# Antibody substitutions at a cubilin CUB domain

The target was a CUB domain of human cubilin.

Target sequence: CGGIFQAPSGEIHSPNYPSPYRSNTDCSWVIRVDRNHRVLLNFTDFDLEPQDSCIMAYDGLSSTMSRLARTCGREQLANPIVSSGNSLFLRFQSGPSRQNRGFRAQFRQA

Starting antibody Fv: VH: QVQLVQSGAEVKKPGASVKVSCKAFGYTFTDYYIHWVRQAPGQGLEWVGWINPKSGKTNYAQKFQGRVTMTRDTSISTAYMELSRLRSDDTAVYYCARDTRGARAFAIWGQGTMVTVSS VL: DIQMTQSPSSVSASVGDRVTIACRASESITITLNWYQQRPGKAPQLLIYAAWDLESGVPSRFSGSGSGTDFTLTINSLQPEDFATYYCQQTFKLPYTFGGGTKLEIK

Predicted starting complex, target first:
Amino acid sequence: CGGIFQAPSGEIHSPNYPSPYRSNTDCSWVIRVDRNHRVLLNFTDFDLEPQDSCIMAYDGLSSTMSRLARTCGREQLANPIVSSGNSLFLRFQSGPSRQNRGFRAQFRQA
Amino acid sequence: QVQLVQSGAEVKKPGASVKVSCKAFGYTFTDYYIHWVRQAPGQGLEWVGWINPKSGKTNYAQKFQGRVTMTRDTSISTAYMELSRLRSDDTAVYYCARDTRGARAFAIWGQGTMVTVSS
Amino acid sequence: DIQMTQSPSSVSASVGDRVTIACRASESITITLNWYQQRPGKAPQLLIYAAWDLESGVPSRFSGSGSGTDFTLTINSLQPEDFATYYCQQTFKLPYTFGGGTKLEIK
Repeated sequence: CGGIFQAPSGEIHSPNYPSPYRSNTDCSWVIRVDRNHRVLLNFTDFDLEPQDSCIMAYDGLSSTMSRLARTCGREQLANPIVSSGNSLFLRFQSGPSRQNRGFRAQFRQA
Repeated sequence: QVQLVQSGAEVKKPGASVKVSCKAFGYTFTDYYIHWVRQAPGQGLEWVGWINPKSGKTNYAQKFQGRVTMTRDTSISTAYMELSRLRSDDTAVYYCARDTRGARAFAIWGQGTMVTVSS
Repeated sequence: DIQMTQSPSSVSASVGDRVTIACRASESITITLNWYQQRPGKAPQLLIYAAWDLESGVPSRFSGSGSGTDFTLTINSLQPEDFATYYCQQTFKLPYTFGGGTKLEIK
């Protein structure tokens, strides 16, 4: 699961979405748009198991970059996530508990 | 112009410590991480660690954990790397480098500081 | 730690040649791969980041490709100033690691 998205726009979703994701999953996505643009990422559905399932966004190509957002469970992602450059790294981790529907997100260059 | 300027060469005996400075010019010092990379004579490049100048938080390669300390003084835009309990295989050129957002690519390098450890 | 293996360790070529240098990661690093040039006695200089993006001021004869574990630096139409050692570097996981280097010698 996960992948590399090199396009001006697209859609990312949790594994099996809209069916429940598997427990103990760790997926990563690299989003890369045109060089002089930013990545705007907007979550359109969000249903993660509280405490055990989280999604993290990082400002660049890996989880060693600055973290832009972290959310778990019922917490809403209130605003679009915007990178400072042309790349954004998204990571989804699920715990051992029961699984929920997961998430769906759309990105575009801005 | 953006540049990093390092302190001069050091000669040390085994067991001593060395502290290398890296002064930043031409940009907002707290906006970018400073990395330290070393190169033994005739050898390749080895990442030592980073410091976030804004927070002072650090991350060190495990090989150097417990022997390296990275600090900074934001009032003079200067980063420091101190390496203790020196041994002969610490002989190397030590570079500081500034990364780029998004890629952690080291676009700006200091000129290097030769540290020689000899008995 | 992610090990970065470069090949060849050295290469000899003539001005105008096309040269390729390979870099292999011990596990996937996606596209989080940088290339550096180091001339003797000098600090490294960034050539390429994010596998194929040219750093500002780098001649277009340099290009990068690859993703996952296998990456290539290509120099089209080698120039005398390209005599140097080339290093790849991953920044996907800590600690960041470099390849062992490729020394390019001009015939």

All structures and binding changes here were computed predictions, not measurements.

## The heavy-chain CDR3 and its light-chain partners

The first design was H:A103S + L:T30M (H: and L: mark the antibody's heavy and light chains, each numbered sequentially; target residues have no prefix). H:A103 had grazed L61 and M65, while L:T30 rested on V30. My read of the prediction: probably a large gain in affinity.

H:S103 remained peripheral, but L:M30 spread across G3, S28, W29, V30 and F89 on the target's strands, although some packing on T64 and S84 was lost elsewhere. A long, flexible, nonpolar side chain plausibly suited this patch, but neither substitution was tested alone. The pair became the template, the best design so far and the basis for the next.

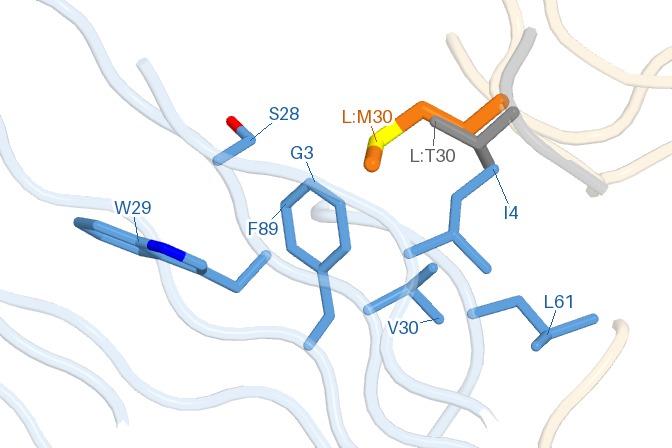
L:T30M, with the old side chain gray, the new one orange and target residues, including S28, V30 and F89, blue. Dashes in these pictures mark polar contacts in a single prediction; the description keeps to bonds found in a majority of the models.

Next came H:R104H + L:F92H. H:R104 had hydrogen-bonded to the T64 backbone and leaned on M65; L:F92 had touched S62 and F89, with a backbone hydrogen bond to S62. Predicted binding was unchanged, tentatively, and the template stayed. The histidines kept the M65 and F89 contacts but lost those hydrogen bonds. New packing elsewhere on T64 and R32 may have compensated.

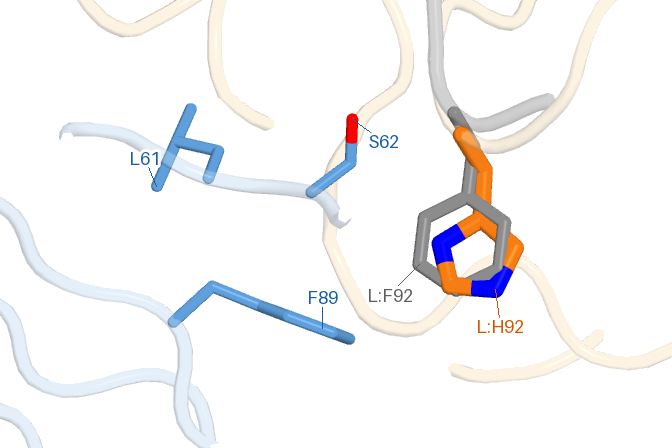
L:F92H beside target residues L61, S62 and F89.

H:G102W + L:F92T replaced the same phenylalanine and a glycine whose backbone bonded to that of L61. The model estimated that binding was greatly diminished. H:W102 kept the bond and reached S84 and G85, while L:T92 lost both F89 and the hydrogen bond to S62. Either a strained heavy-chain loop or the missing aromatic contact could have been responsible.

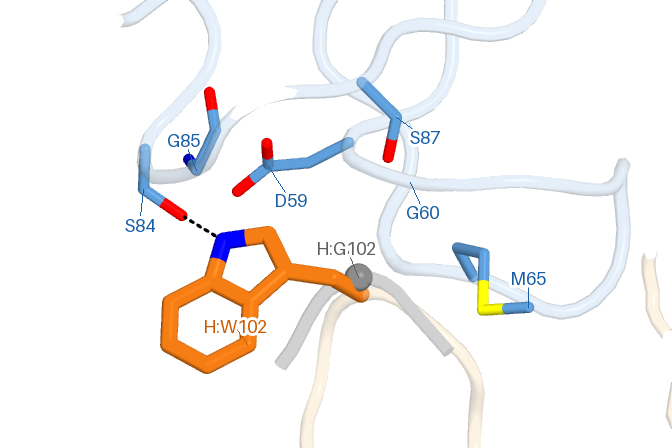
H:G102W with target residues including D59, S84 and G85.

In H:R101K + H:G102Y, that glycine changed alongside an arginine that had only brushed S84. Against the template, this variant lost on predicted affinity. H:K101 skimmed D59, and H:Y102 lay against S84 and G85 without the L61 bond. L:T91 also lost its bond to T64, so the added bulk may have shifted the fit along this target loop.

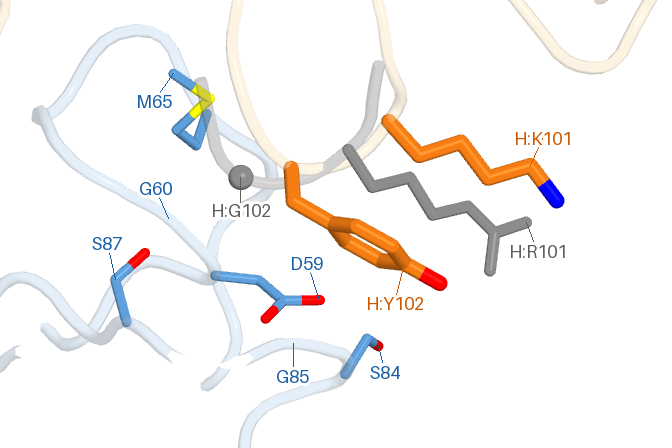
H:R101K + H:G102Y near target residues D59, S84 and G85.

## Around L61 and the neighboring strands

L:I31L + L:T32A altered adjacent residues in CDR-L1. L:I31 had contacted I4, V30, R32 and L61, while L:T32 sat against L61 and hydrogen-bonded to its backbone. I read the prediction as a probable gain in affinity, and this design became the template.

L:L31 kept I4, V30 and R32 but released L61, which L:A32 hardly reached. Contacts alone did not explain the gain. Less crowding around L61 was one possibility, and the credit belonged to the pair.

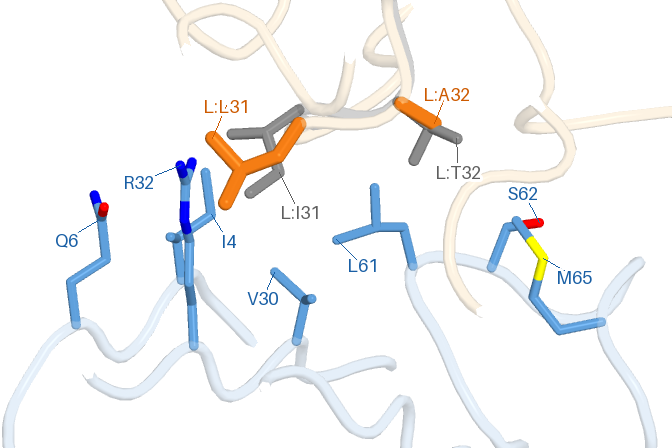
L:I31L + L:T32A among target residues I4, V30, R32 and L61.

H:G102I + H:S103Y enlarged the glycine bonded to L61 and the serine at the fringe of L61 and M65. Modelled binding appeared unchanged, so neither was kept. H:I102 met D59 and G85, while H:Y103 touched L61 and hydrogen-bonded to N86. These additions may have been offset by lost bonds to the backbones of L61 and T64.

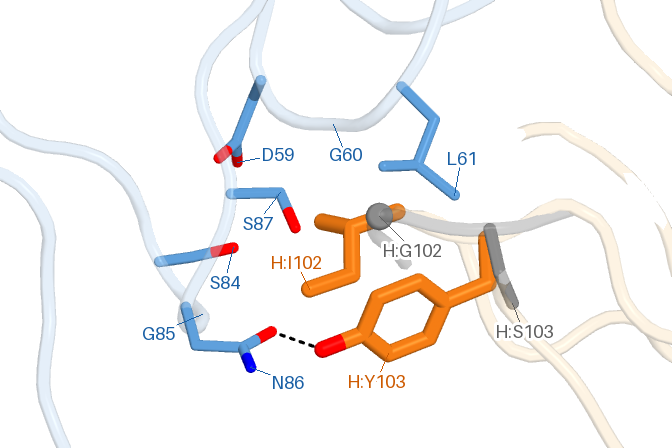
H:G102I + H:S103Y with target residues D59, L61, G85 and N86.

H:Y32N + L:M30L changed a tyrosine with no stable target contact and the methionine, which now covered G3, I4, S28, V30 and F89. The model estimated no real change in binding, and the template stood. H:N32 made no lasting contact either, and L:L30 retained everything but G3, suggesting that leucine could fill much the same hydrophobic role.

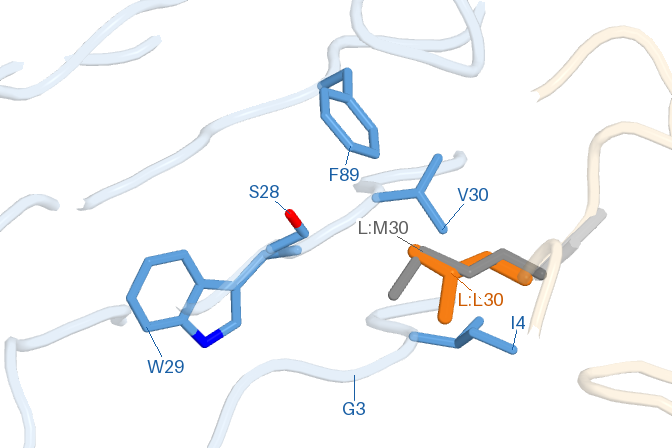
L:M30L against target residues I4, S28, V30 and F89.

## The target loop at T64 and M65

H:G102Y + L:Y96L replaced the glycine at L61 and a tyrosine that both pressed against and hydrogen-bonded to T64. The variant tied with the template on predicted affinity and was set aside. H:Y102 traded the L61 bond for contact with S84 and G85, and L:L96 scarcely reached T64. H:R104 and L:L94 closed in on T64, perhaps making up the difference.

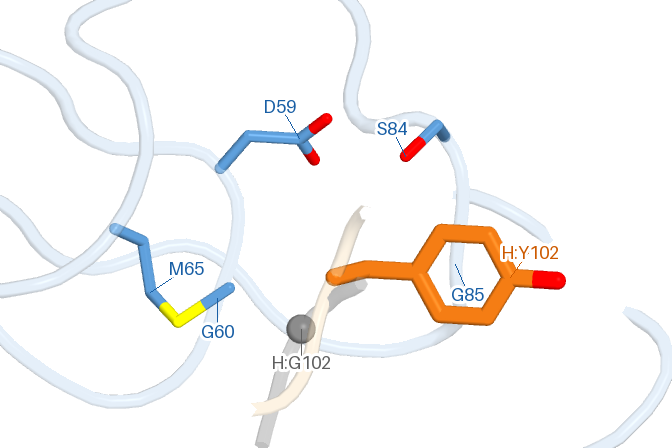
H:G102Y beside target residues M65, S84 and G85.

In H:R104T + L:W52Q, the outgoing arginine had held the T64 backbone and touched M65, and the tryptophan had lain across Q6 and R32. My read of this prediction: probably no real difference, leaving the template in place. H:T104 kept only M65, and L:Q52 just grazed Q6. A new salt bridge from L:D53 to R35 may have compensated, or the large side chains may have contributed little.

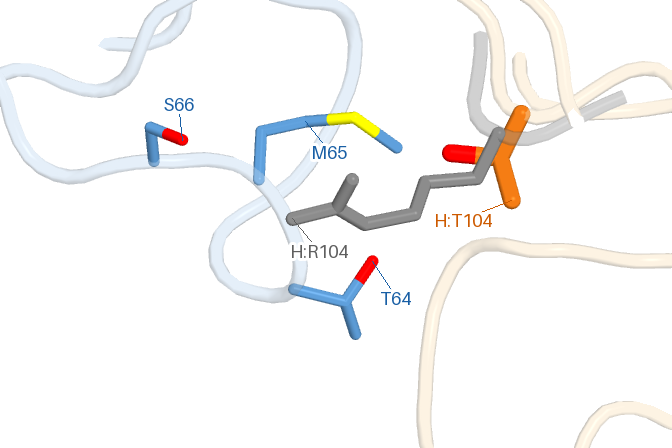
H:R104T next to target residues T64, M65 and S66.

## The light chain along V30 and R32

L:M30L was then made alone, again replacing the methionine over G3, I4, S28, V30 and F89. Computed binding was tentatively unchanged, and methionine stayed. Leucine once more gave up only G3. With no partner substitution involved, this was better evidence that the patch accepted either sizable aliphatic side chain.

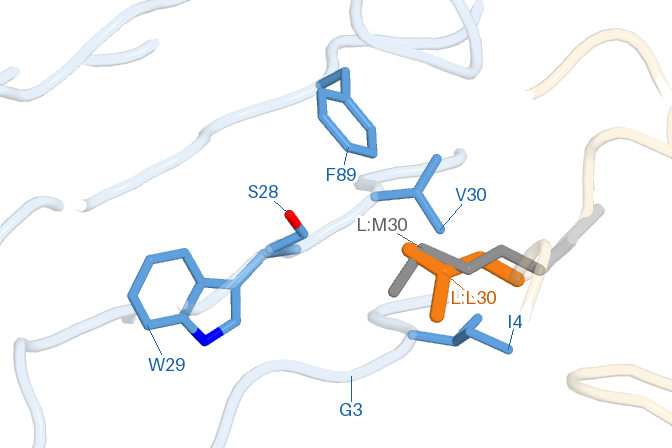
L:M30L with target residues including G3, I4, V30 and F89.

L:W52D put a small acidic residue in place of the tryptophan resting on Q6 and R32. The model estimated a slight boost in binding, making this the new template. L:D52 formed a salt bridge with R32, and L:L31 picked up Q6. Neutral glutamine had brought no gain here, albeit in a pair, so the negative charge probably mattered more than simply removing bulk.

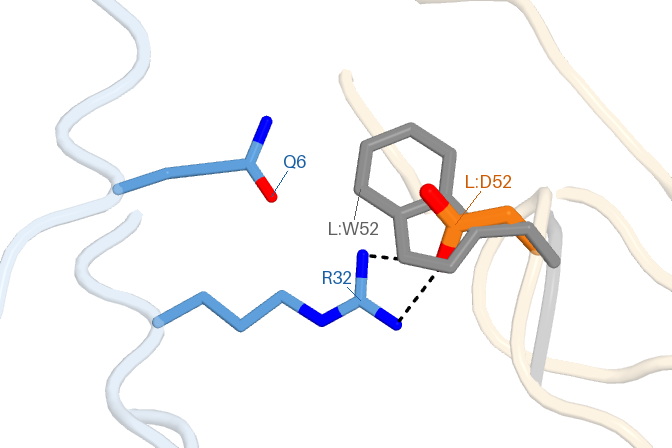
L:W52D beside target residues Q6 and R32.

L:M30S + L:A50Y exchanged the methionine on I4, S28, V30 and F89 and an alanine whose backbone bonded to R32. Against the template, the variant lost heavily on predicted affinity. L:S30 only skimmed I4 and V30. L:Y50 kept the backbone bond, touched R32 and L61, and bonded to S87, while L:L31 lost R32. Uncovering the hydrophobic patch was a likely cost, though crowding by tyrosine could also have contributed.

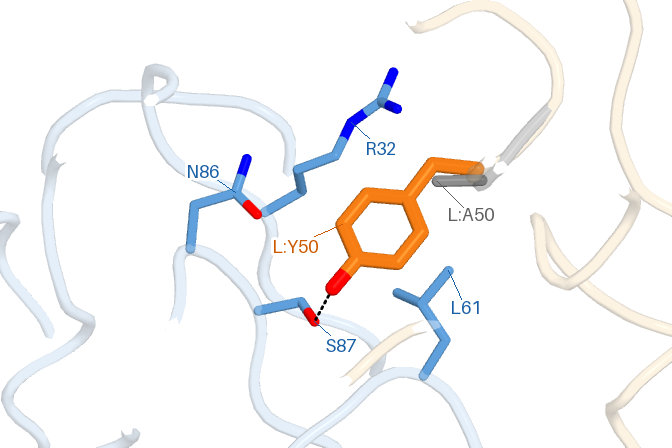
L:A50Y among target residues R32, L61, N86 and S87.

L:A32W + L:D52A replaced the alanine at the edge of L61 and the aspartate paired with R32. I read this prediction as a probable large loss in affinity. The antibody could not be placed reliably on the target, so its new contacts were not interpretable. Tryptophan may have been too large for the space by L61, and alanine could not supply the salt bridge.

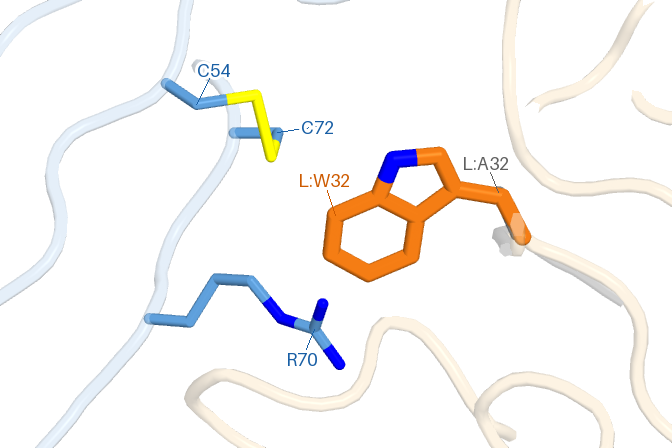
L:A32W, with the old binder overlaid on the new pose, near target residues C54, R70 and C72.

## Heavy- and light-chain loops across the site

H:K57D + H:G102Y reversed the charge of a lysine with no persistent target contact and replaced the glycine bonded to L61. Predicted binding seemed unchanged, and the template was retained. H:D57 found no steady partner, while H:Y102 preserved the L61 bond and added D59, S84 and G85. That extra contact apparently brought no net benefit.

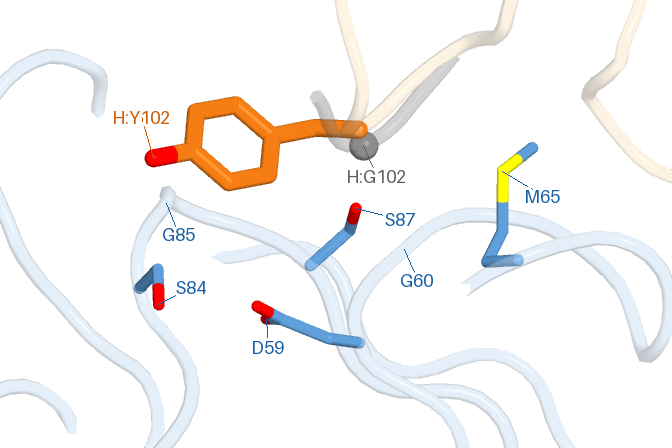
H:G102Y near target residues D59, S84 and G85.

L:L31Y introduced an aromatic ring where leucine had nestled among I4, Q6, V30 and R32. The model estimated sharply diminished binding. Tyrosine hydrogen-bonded to Q6, kept the other partners and reached L61, but neighboring L:M30 lost F89. The ring was probably too bulky for a site that had accommodated isoleucine and leucine.

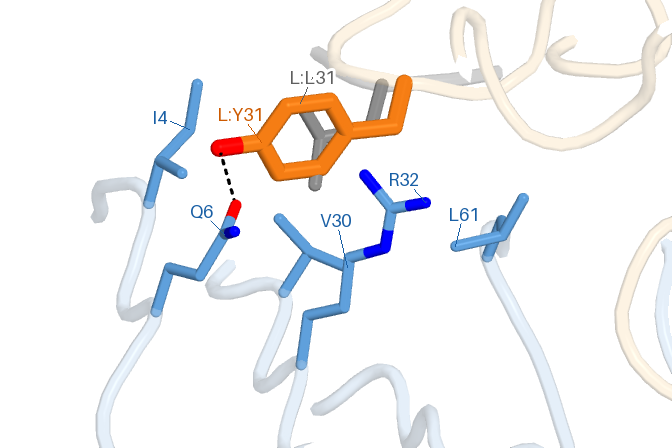
L:L31Y among target residues I4, Q6, V30, R32 and L61.

H:G102Y on its own replaced the glycine that met L61 backbone to backbone. This variant lost to the template on predicted affinity. Tyrosine kept that bond and touched D59, S84 and G85, but H:R104 lost its bond to T64. A side chain here may have disturbed the loop, at a cost that depended on context, since some paired designs had tied. Direct contacts did not explain why the version with H:K57D fared better.

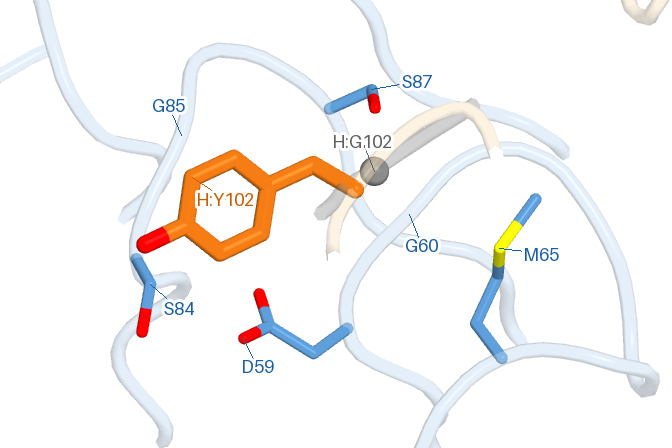
H:G102Y with target residues D59, M65, S84 and G85.

L:L54Y + L:F92Q changed a leucine that had brushed R35 and the phenylalanine on S62 and F89. My read of the prediction: probably no real difference, so neither was adopted. L:Y54 lay against R35 and hydrogen-bonded to it, while L:Q92 kept only the backbone bond to S62. Gains at one site may have balanced losses at the other.

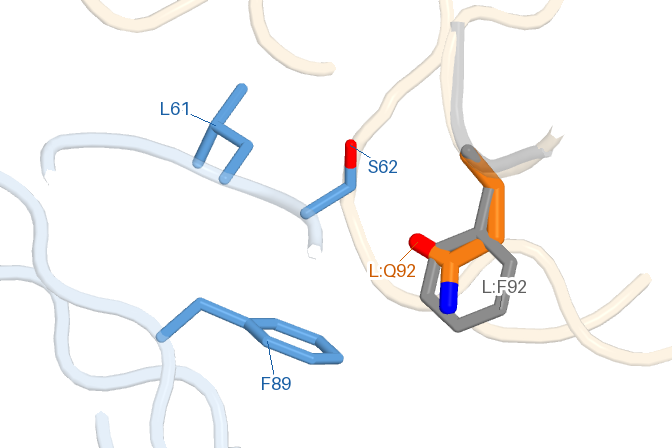
L:F92Q beside target residues L61, S62 and F89.

## The whole interface

The best design carried H:A103S + L:T30M + L:I31L + L:T32A + L:W52D. It was predicted to bind far better than the start, with a confidently modelled interface.

Its sequence: VH: QVQLVQSGAEVKKPGASVKVSCKAFGYTFTDYYIHWVRQAPGQGLEWVGWINPKSGKTNYAQKFQGRVTMTRDTSISTAYMELSRLRSDDTAVYYCARDTRGSRAFAIWGQGTMVTVSS VL: DIQMTQSPSSVSASVGDRVTIACRASESIMLALNWYQQRPGKAPQLLIYAADDLESGVPSRFSGSGSGTDFTLTINSLQPEDFATYYCQQTFKLPYTFGGGTKLEIK

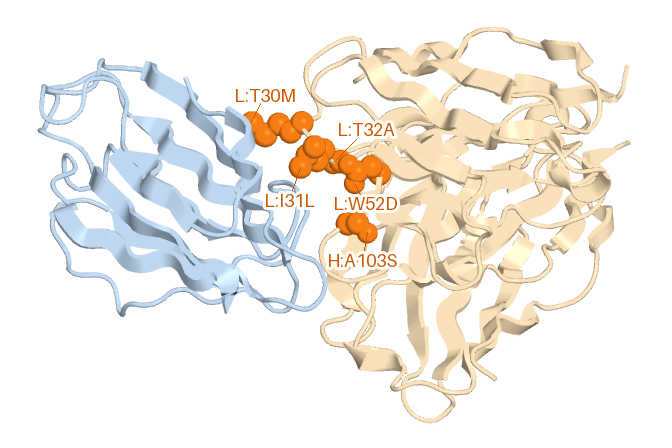
The final complex, with the target pale blue, the binder pale orange and side chains that differ from the start as orange spheres.

The predictions favored aliphatic cover for the target's strands: methionine or leucine at L:30 over I4, S28, V30 and F89, and leucine at L:31 paired with a small alanine at L:32. They slightly preferred aspartate at L:52, which joined L:D53 in salt-bridging to R32 while the L:A50 backbone bonded to the same arginine.

Along the target loop from L61 to M65, the favored design relied on backbone hydrogen bonds from H:G102, L:T91 and L:F92. H:W50, H:R104, L:L94 and L:Y96 surrounded T64. Side chains at H:104, L:92 and L:96 could change without a predicted penalty in some pairs, so their requirements looked looser.

The predictions argued against tyrosine at L:31 and against bulk at H:102, where nothing tried beat glycine. They also strongly disfavored serine at L:30 combined with tyrosine at L:50, and tryptophan at L:32 combined with alanine at L:52. Extra contacts alone were a poor guide: the modelled interface favored nonpolar side chains sized to the strand patch, negative charge beside R32 and small residues next to L61.